The surface to be covered is one face of a target helix, rich in positive charge, with a greasy strip alongside and a further basic residue nearby. It belongs to the Host attachment protein from Parcubacteria group, shown here as what may be a single domain. The binder is a 66-residue minibinder. Structures here are predicted, and each verdict on binding is computed from those predicted interfaces; nothing has been measured.

Target sequence: MKISKNLPQFNEEKVLLVVTGRQEADFFRAGDGEIEKIAGFKIEKPLHDDRKGRVTRRGHGQIFASGAAYEEHKEKIMQDFRREFRKTLKIVLVDFMPDKLYVYAPPYLTNEVTALFSKRAALTIKKIVKGNFYGRHPFEILEKIRVQK

Starting binder sequence: QKLTREELIREHIEELAEEYPDAEGFREELEEIFEALGMSPEQQAQYEDLVARKEEEIRRRAEERQ

This is the structural model for those sequences.
Amino acid sequence: MKISKNLPQFNEEKVLLVVTGRQEADFFRAGDGEIEKIAGFKIEKPLHDDRKGRVTRRGHGQIFASGAAYEEHKEKIMQDFRREFRKTLKIVLVDFMPDKLYVYAPPYLTNEVTALFSKRAALTIKKIVKGNFYGRHPFEILEKIRVQK
Amino acid sequence: QKLTREELIREHIEELAEEYPDAEGFREELEEIFEALGMSPEQQAQYEDLVARKEEEIRRRAEERQ
């Protein structure tokens, strides 16, 4: 799509924007006044591991659905996220090596996400934007890195 | 650093080999990457010597772990 004229145009630049949520990511290419999504993934989990609200019950001594089961489920989601993220990044970077890379991640994930980049790719990171911007319109994403910042 | 497409693919194979504890998992993931990149069997064959060498390195590391 064409970038709105009041947003960064990245003329003569190759820009990659990586936008992560809690278990999802989108990868955008930008340059020469255009931005488009080029890759993405979402981590889906089995429904029987998906608990609605808290299943911990103090009054009944229920502990098997406690923090231990929750932490194991959370760790599996994170393992799957790391695997998919590394794979997707390798695919993206074969045909597109950016001059600049922008990372958007929730505060609790920024260190984890940053560590998933290769040393070569990490050297191109221009800015890490803290927040969950997954699913936001590309222009909202670009607004966060506007020159005046 | 202006790497050719071929040099980038070789670098990715090496990085992937470091990320996987077993040769079967490494091979399966690599094949998904090759398919996503639209590589023909002939194009994939260019990397087979490197892939086989990395599989052996992975197996050796796995044997050392007990």

On the target, R83, R86, K87 and K90 supply the positive charge, I91 and V94 the greasy strip, and D95 an acidic spot at its end; R120 sits on another helix. Two binder helices cover this surface. In the starting model, helix 1 places L8 and I9 against V94, R5 beside D95, E11 beside R120, and H12, L16 and E19 around K90. Helix 2 places E29 and E32 near K87, and I33, A36 and L37 along I91.

Each variant below carries one substitution and is compared with the reference, the best design so far. The starting binder is the first reference. Try to answer each question before reading on.

What does L16Q do? L16 lies on binder helix 1, where its nonpolar side chain rests against target K90. Glutamine is similar in length but polar.

Result: predicted binding is reduced, and the reference stays. The model gives no reliable placement for Q16, so its new contacts can't be read. A likely reason is the loss of nonpolar surface beside the carbon chain of K90.

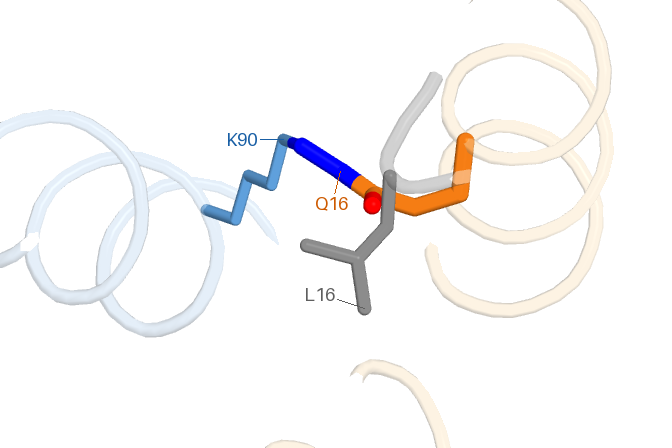
Close-up of L16Q near target K90, with the old side chain in gray, the new one in orange and the target's residue in blue. Throughout, dashed lines are the polar contacts of just the one model drawn; only those that persist from model to model count as bonds in the text.

What if the greasy side chain is kept but its shape changes, as in I9L? I9, on helix 1, sits against target V94. Leucine has the same size and is just as nonpolar, but it branches at a different point.

Result: the variant is a poorer predicted binder, so I9 remains. No trustworthy pose comes with it. Since polarity and size hardly change, shape may be what matters, though the contacts can't confirm that.

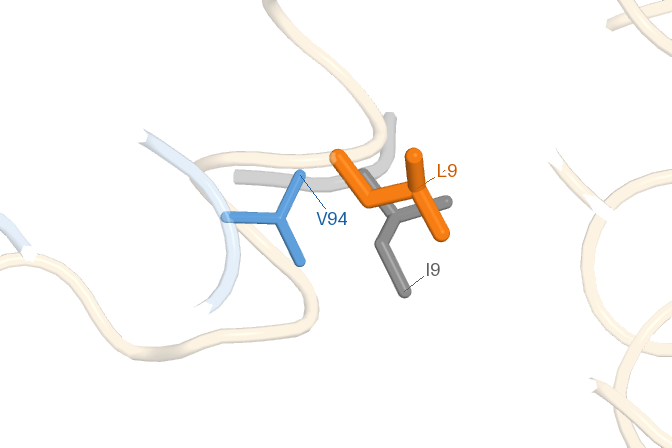
Close-up of I9L near target V94.

How much does E15 contribute? This helix 1 residue makes only slight contact with target K90 and S118 in the reference. E15A trims it to a small, uncharged side chain.

Result: the substitution is predicted to be harmful, and E15 is kept. The interface is not modelled with confidence, so no contacts for A15 can be described. One possible reason is the loss of a negative charge close to K90.

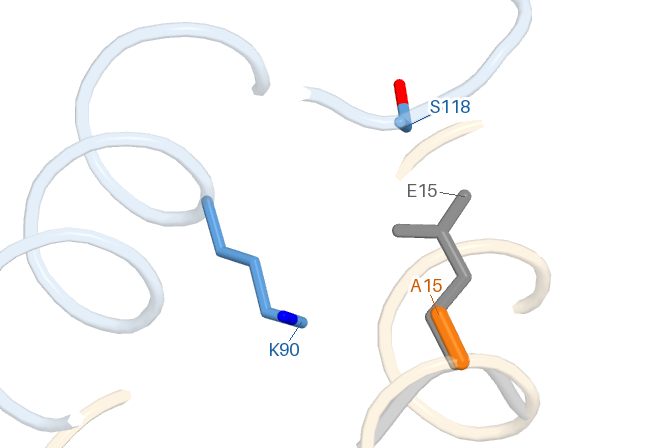
Close-up of E15A, laid onto the earlier design's pose, near target K90 and S118.

Could a longer nonpolar side chain do better at the same place? E15M swaps the acid, with its light contact to K90 and S118, for flexible methionine.

Result: this too is expected to be a weaker binder than the reference, which is unchanged. Again the modelled placement is too uncertain to interpret. The lost negative charge remains a plausible reason, since methionine restores length but not charge.

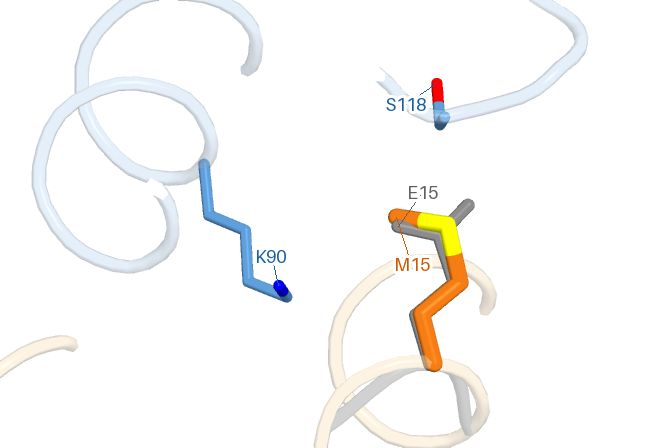
Close-up of E15M, laid onto the earlier design's pose, near target K90 and S118.

And a large aromatic one? E15W puts tryptophan where the glutamate lightly meets K90 and S118.

Result: predicted binding is reduced once more, and E15 stays. No dependable set of new contacts emerges. Alanine, methionine and tryptophan differ greatly in size but all lack the acid's charge, which fits the idea that a negative charge suits this spot beside K90.

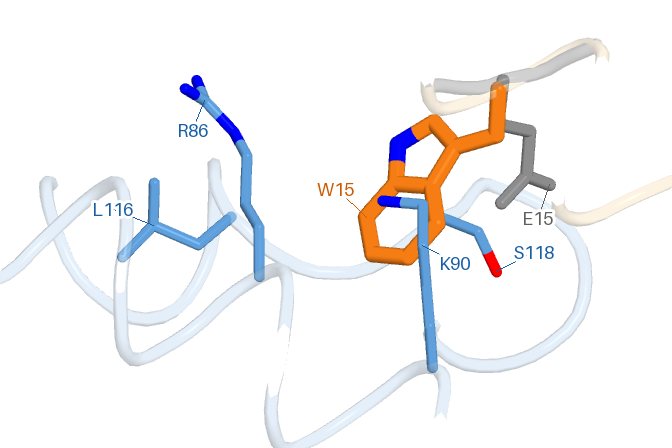
Close-up of E15W, laid onto the earlier design's pose, near target R86, K90, L116 and S118.

What follows from R5Y? R5, near the start of helix 1, lies against target V94 and forms a salt bridge with target D95. Tyrosine brings an aromatic ring but no positive charge.

Result: the variant is a poorer predicted binder, and R5 is retained. The model does not settle on a clear position for Y5. The likely cost is the salt bridge, which tyrosine can't form with D95.

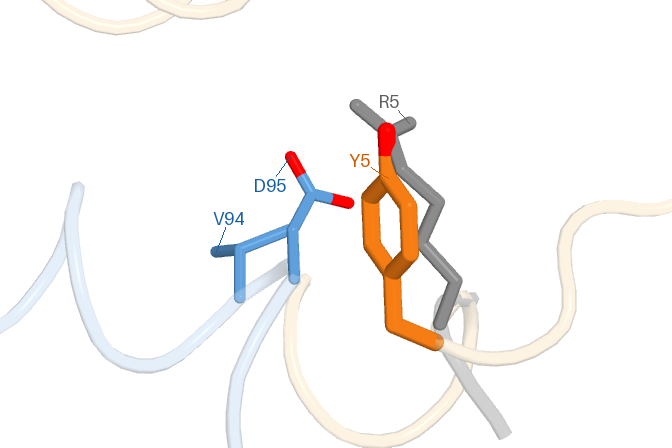
Close-up of R5Y, laid onto the earlier design's pose, near target V94 and D95.

Now helix 2. A36 rests its small side chain against target I91. What does A36G, which removes that side chain, do?

Result: predicted binding is improved, and the design with G36 becomes the reference. G36 now only grazes I91. Elsewhere, L16 loses its packing against K90, and binder E32 comes near target E84, which has the same charge. None of these changes explains the gain; perhaps a smaller residue simply lets the helices sit better.

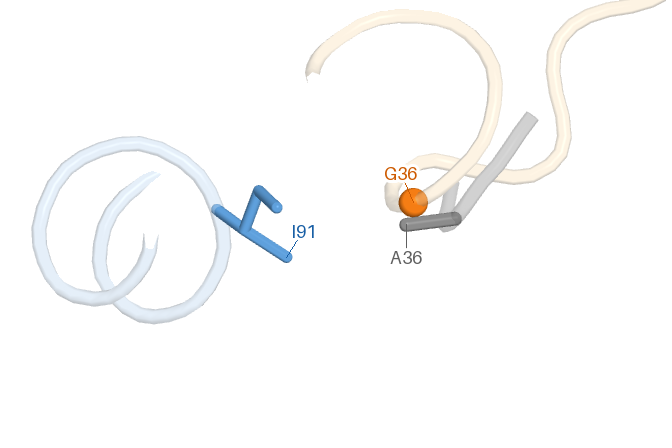
Close-up of A36G near target I91.

With G36 in place, what does L16A do? L16 now makes only slight contact with target K90, and alanine is smaller but still nonpolar.

Result: the substitution is predicted to be harmful, so L16 stays. A16 touches K90 as lightly as leucine did. The differences lie elsewhere: E19 loses its packing and salt bridge with R86, and E29 loses its packing on R83, while E32 gains packing on K87. The smaller nonpolar side chain may support this arrangement less well.

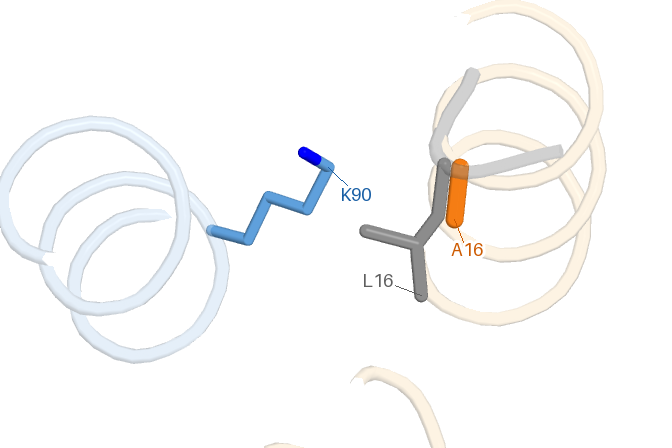
Close-up of L16A near target K90.

Is an acid all that position 11 needs? E11, on helix 1, forms a salt bridge with target R120. E11D keeps the negative charge on a shorter side chain.

Result: the variant is expected to be a weaker binder, and E11 is kept. Its pose is too unsure to show whether D11 still meets R120. As the charge is the same, the shorter reach is the likeliest reason.

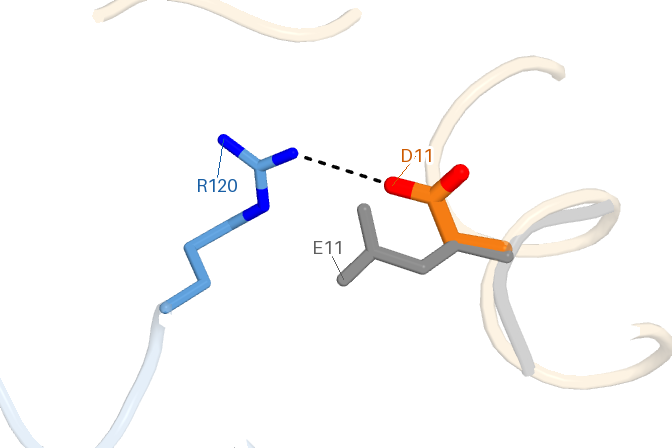
Close-up of E11D near target R120.

What does an aromatic residue do at position 29? E29, on helix 2, packs against target R83 and K87. E29Y trades its charge for a ring with a hydroxyl group.

Result: predicted binding is essentially unchanged, and the reference keeps E29. Y29 still packs on R83 and K87, and its side chain hydrogen-bonds to the backbone of both. Nearby, E15 gains a salt bridge with K90 and L16 packs on K90, while E19 loses its salt bridge there. The new contacts may roughly offset the lost charge.

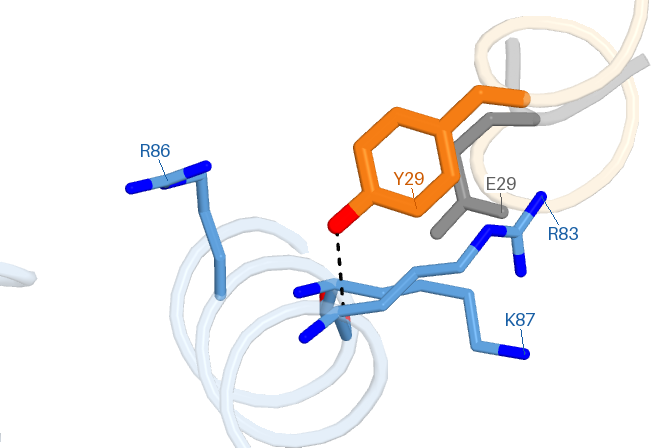
Close-up of E29Y near target R83, R86 and K87.

Back on helix 1, L8 packs against target V94. What changes with L8M, which exchanges one nonpolar side chain for a longer, more flexible one?

Result: the variant is a far better predicted binder and becomes the reference, now carrying M8 and G36. M8 keeps V94 and adds target M97. The extra length probably lets it cover more of the greasy surface.

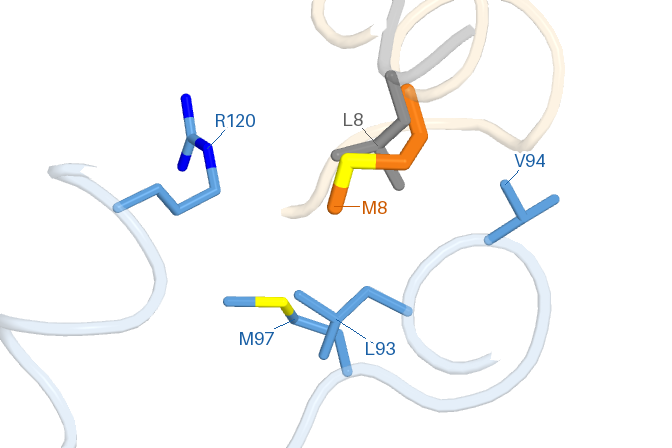
Close-up of L8M near target L93, V94, M97 and R120.

Does a substitution away from the target matter? S40 lies in a binder loop and has no steady contact with the target. S40T adds one methyl group.

Result: the change is predicted to be harmless, with binding about the same, and S40 stays in the reference. T40 has no steady target contact either, which fits the outcome.

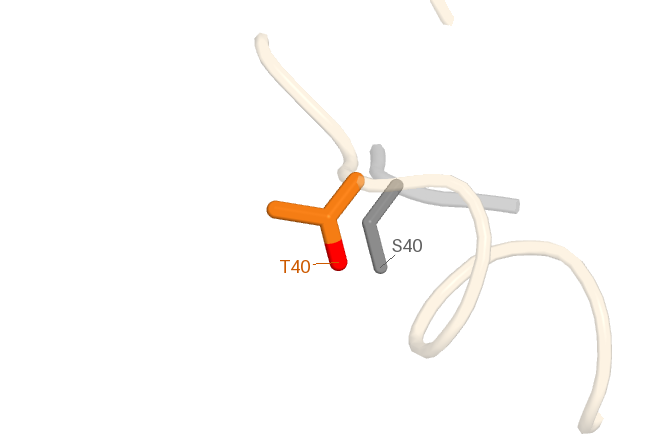
Close-up of S40T, where no target residue is close enough to be drawn.

Can E19 give up its charge? On helix 1, it forms a salt bridge with target K90. E19I puts a nonpolar, branched side chain there.

Result: predicted binding is about the same, and E19 remains. I19 packs on R86 instead, while neighbouring E15 takes up a salt bridge with K90. That replacement may be why the loss is tolerated.

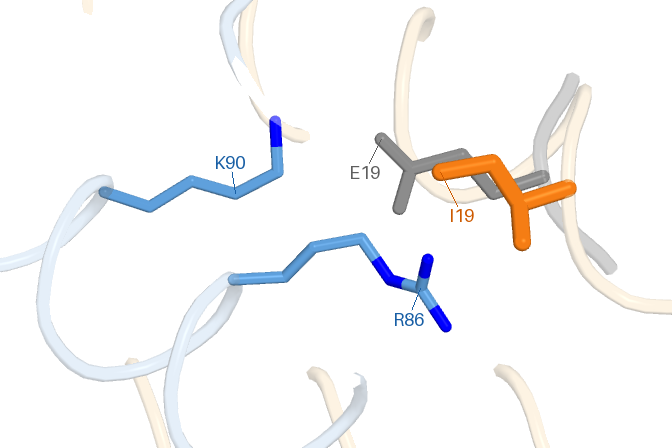
Close-up of E19I near target R86 and K90.

Does L16Q behave differently now that the reference carries M8 and G36? In this design, L16 packs against target K90, as it did at the start.

Result: predicted binding is reduced, this time by a large margin, and L16 stays. As before, no reliable pose shows where Q16 goes. The polar side chain again seems a poor substitute for nonpolar surface.

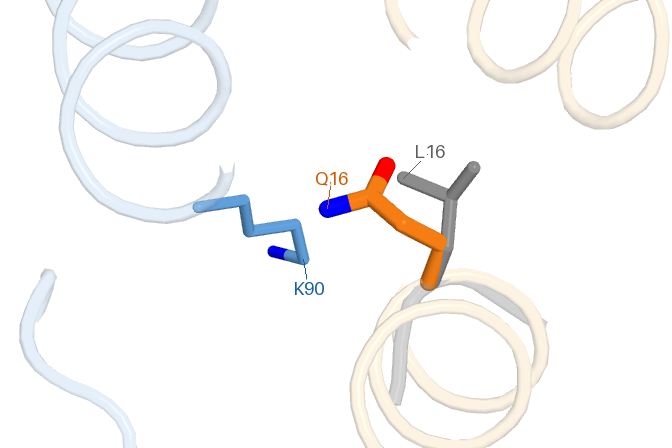
Close-up of L16Q, laid onto the earlier design's pose, near target K90.

Position 36 also comes up again. G36, on helix 2, merely brushes target I91. What does G36I do, given that isoleucine is bulky and as greasy as its would-be partner?

Result: the variant is a much poorer predicted binder, and G36 is kept. I36 does pack on I91, but M8 loses V94, and E29 loses both its packing and its salt bridge with R83. The added bulk probably disturbs the fit, costing more than the new contact brings.

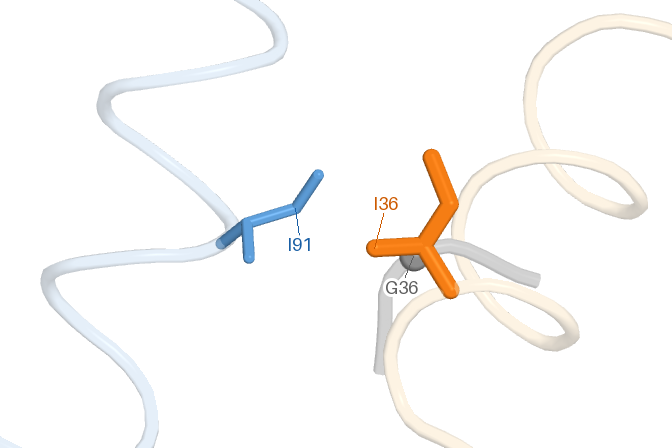
Close-up of G36I near target I91.

What if position 29 becomes nonpolar without a ring? In the present reference, E29 packs on target R83 and K87 and also forms a salt bridge with R83. E29I gives up that charge.

Result: the substitution is predicted to be helpful, and the reference now carries M8, I29 and G36. I29 still packs on R83 and K87. Around it, E15 gains a salt bridge with K90, E32 packs on K87 and I33 packs on I91, while E19 loses its salt bridge with K90. Nonpolar surface against the carbon chains of R83 and K87 may make up for the lost charge.

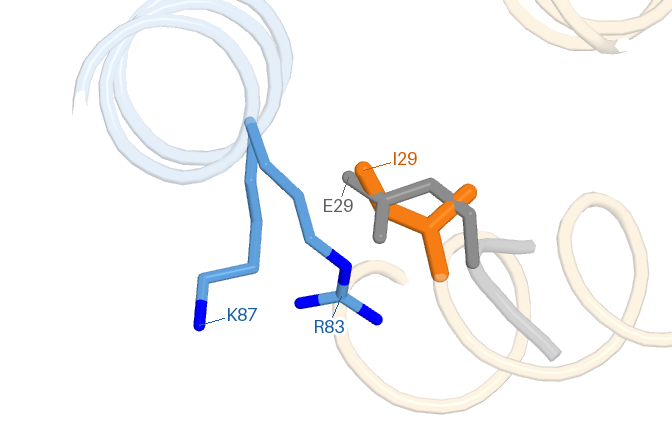
Close-up of E29I near target R83 and K87.

Finally for helix 1, H12 packs on target K90, and its side chain hydrogen-bonds to that residue's backbone. What does H12M, nonpolar and flexible, do?

Result: predicted binding is improved, and M12 joins the reference. The hydrogen bond is gone, but M12 packs on both K90 and V94. E15 now packs on S118, and E19 regains a salt bridge with K90; in exchange, L3 loses R120 and R5 loses its packing on V94. Added nonpolar contact with V94 is a reasonable explanation.

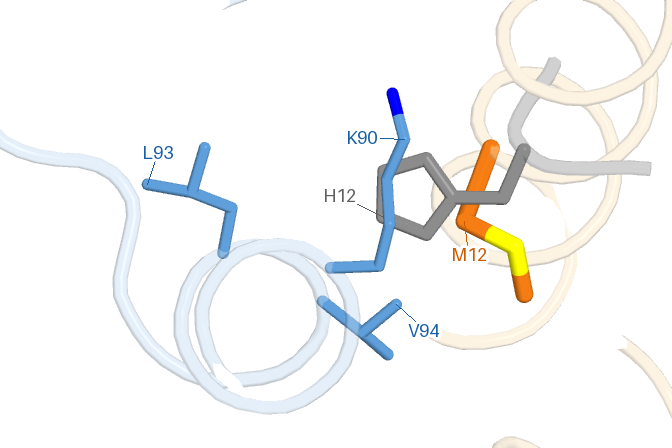
Close-up of H12M near target K90, L93 and V94.

This last reference is the best design overall, and it is predicted to bind far better than the start. It carries four substitutions: L8M, H12M, E29I and A36G.

Final binder sequence: QKLTREEMIREMIEELAEEYPDAEGFREILEEIFEGLGMSPEQQAQYEDLVARKEEEIRRRAEERQ

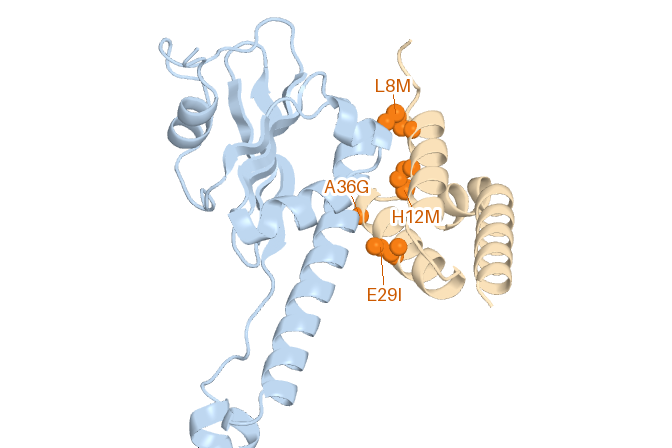
The whole final complex, with the target in pale blue, the binder in pale orange and the side chains that differ from the start as orange spheres.

What does this target want from a binder? The predictions favor a nonpolar core on helix 1 facing V94: methionine at 8, where it also reaches M97, isoleucine rather than leucine at 9, and methionine at 12. On helix 2, I33 and L37 continue that core along I91, though neither was varied.

Around the core, charges should oppose the target's. The predictions favor arginine at 5 for D95, glutamate rather than aspartate at 11 for R120, and glutamate at 15, which in the final model bonds with both K90 and S118. Glutamate at 19 meets R86 and K90, but isoleucine did about as well there, so that charge looks optional.

Not every position beside a basic residue needs an acid. At 29, tyrosine matched glutamate and isoleucine surpassed it, each in a somewhat different reference, so nonpolar packing on R83 and K87 seems sufficient.

Two cautions remain. Keep position 36 small: glycine is favored over alanine, and isoleucine is strongly disfavored. Keep leucine at 16, where glutamine and alanine both fared worse, although the final model shows no notable contact there and the reason is uncertain. Position 40, away from the target, offers little to gain from the one change tried.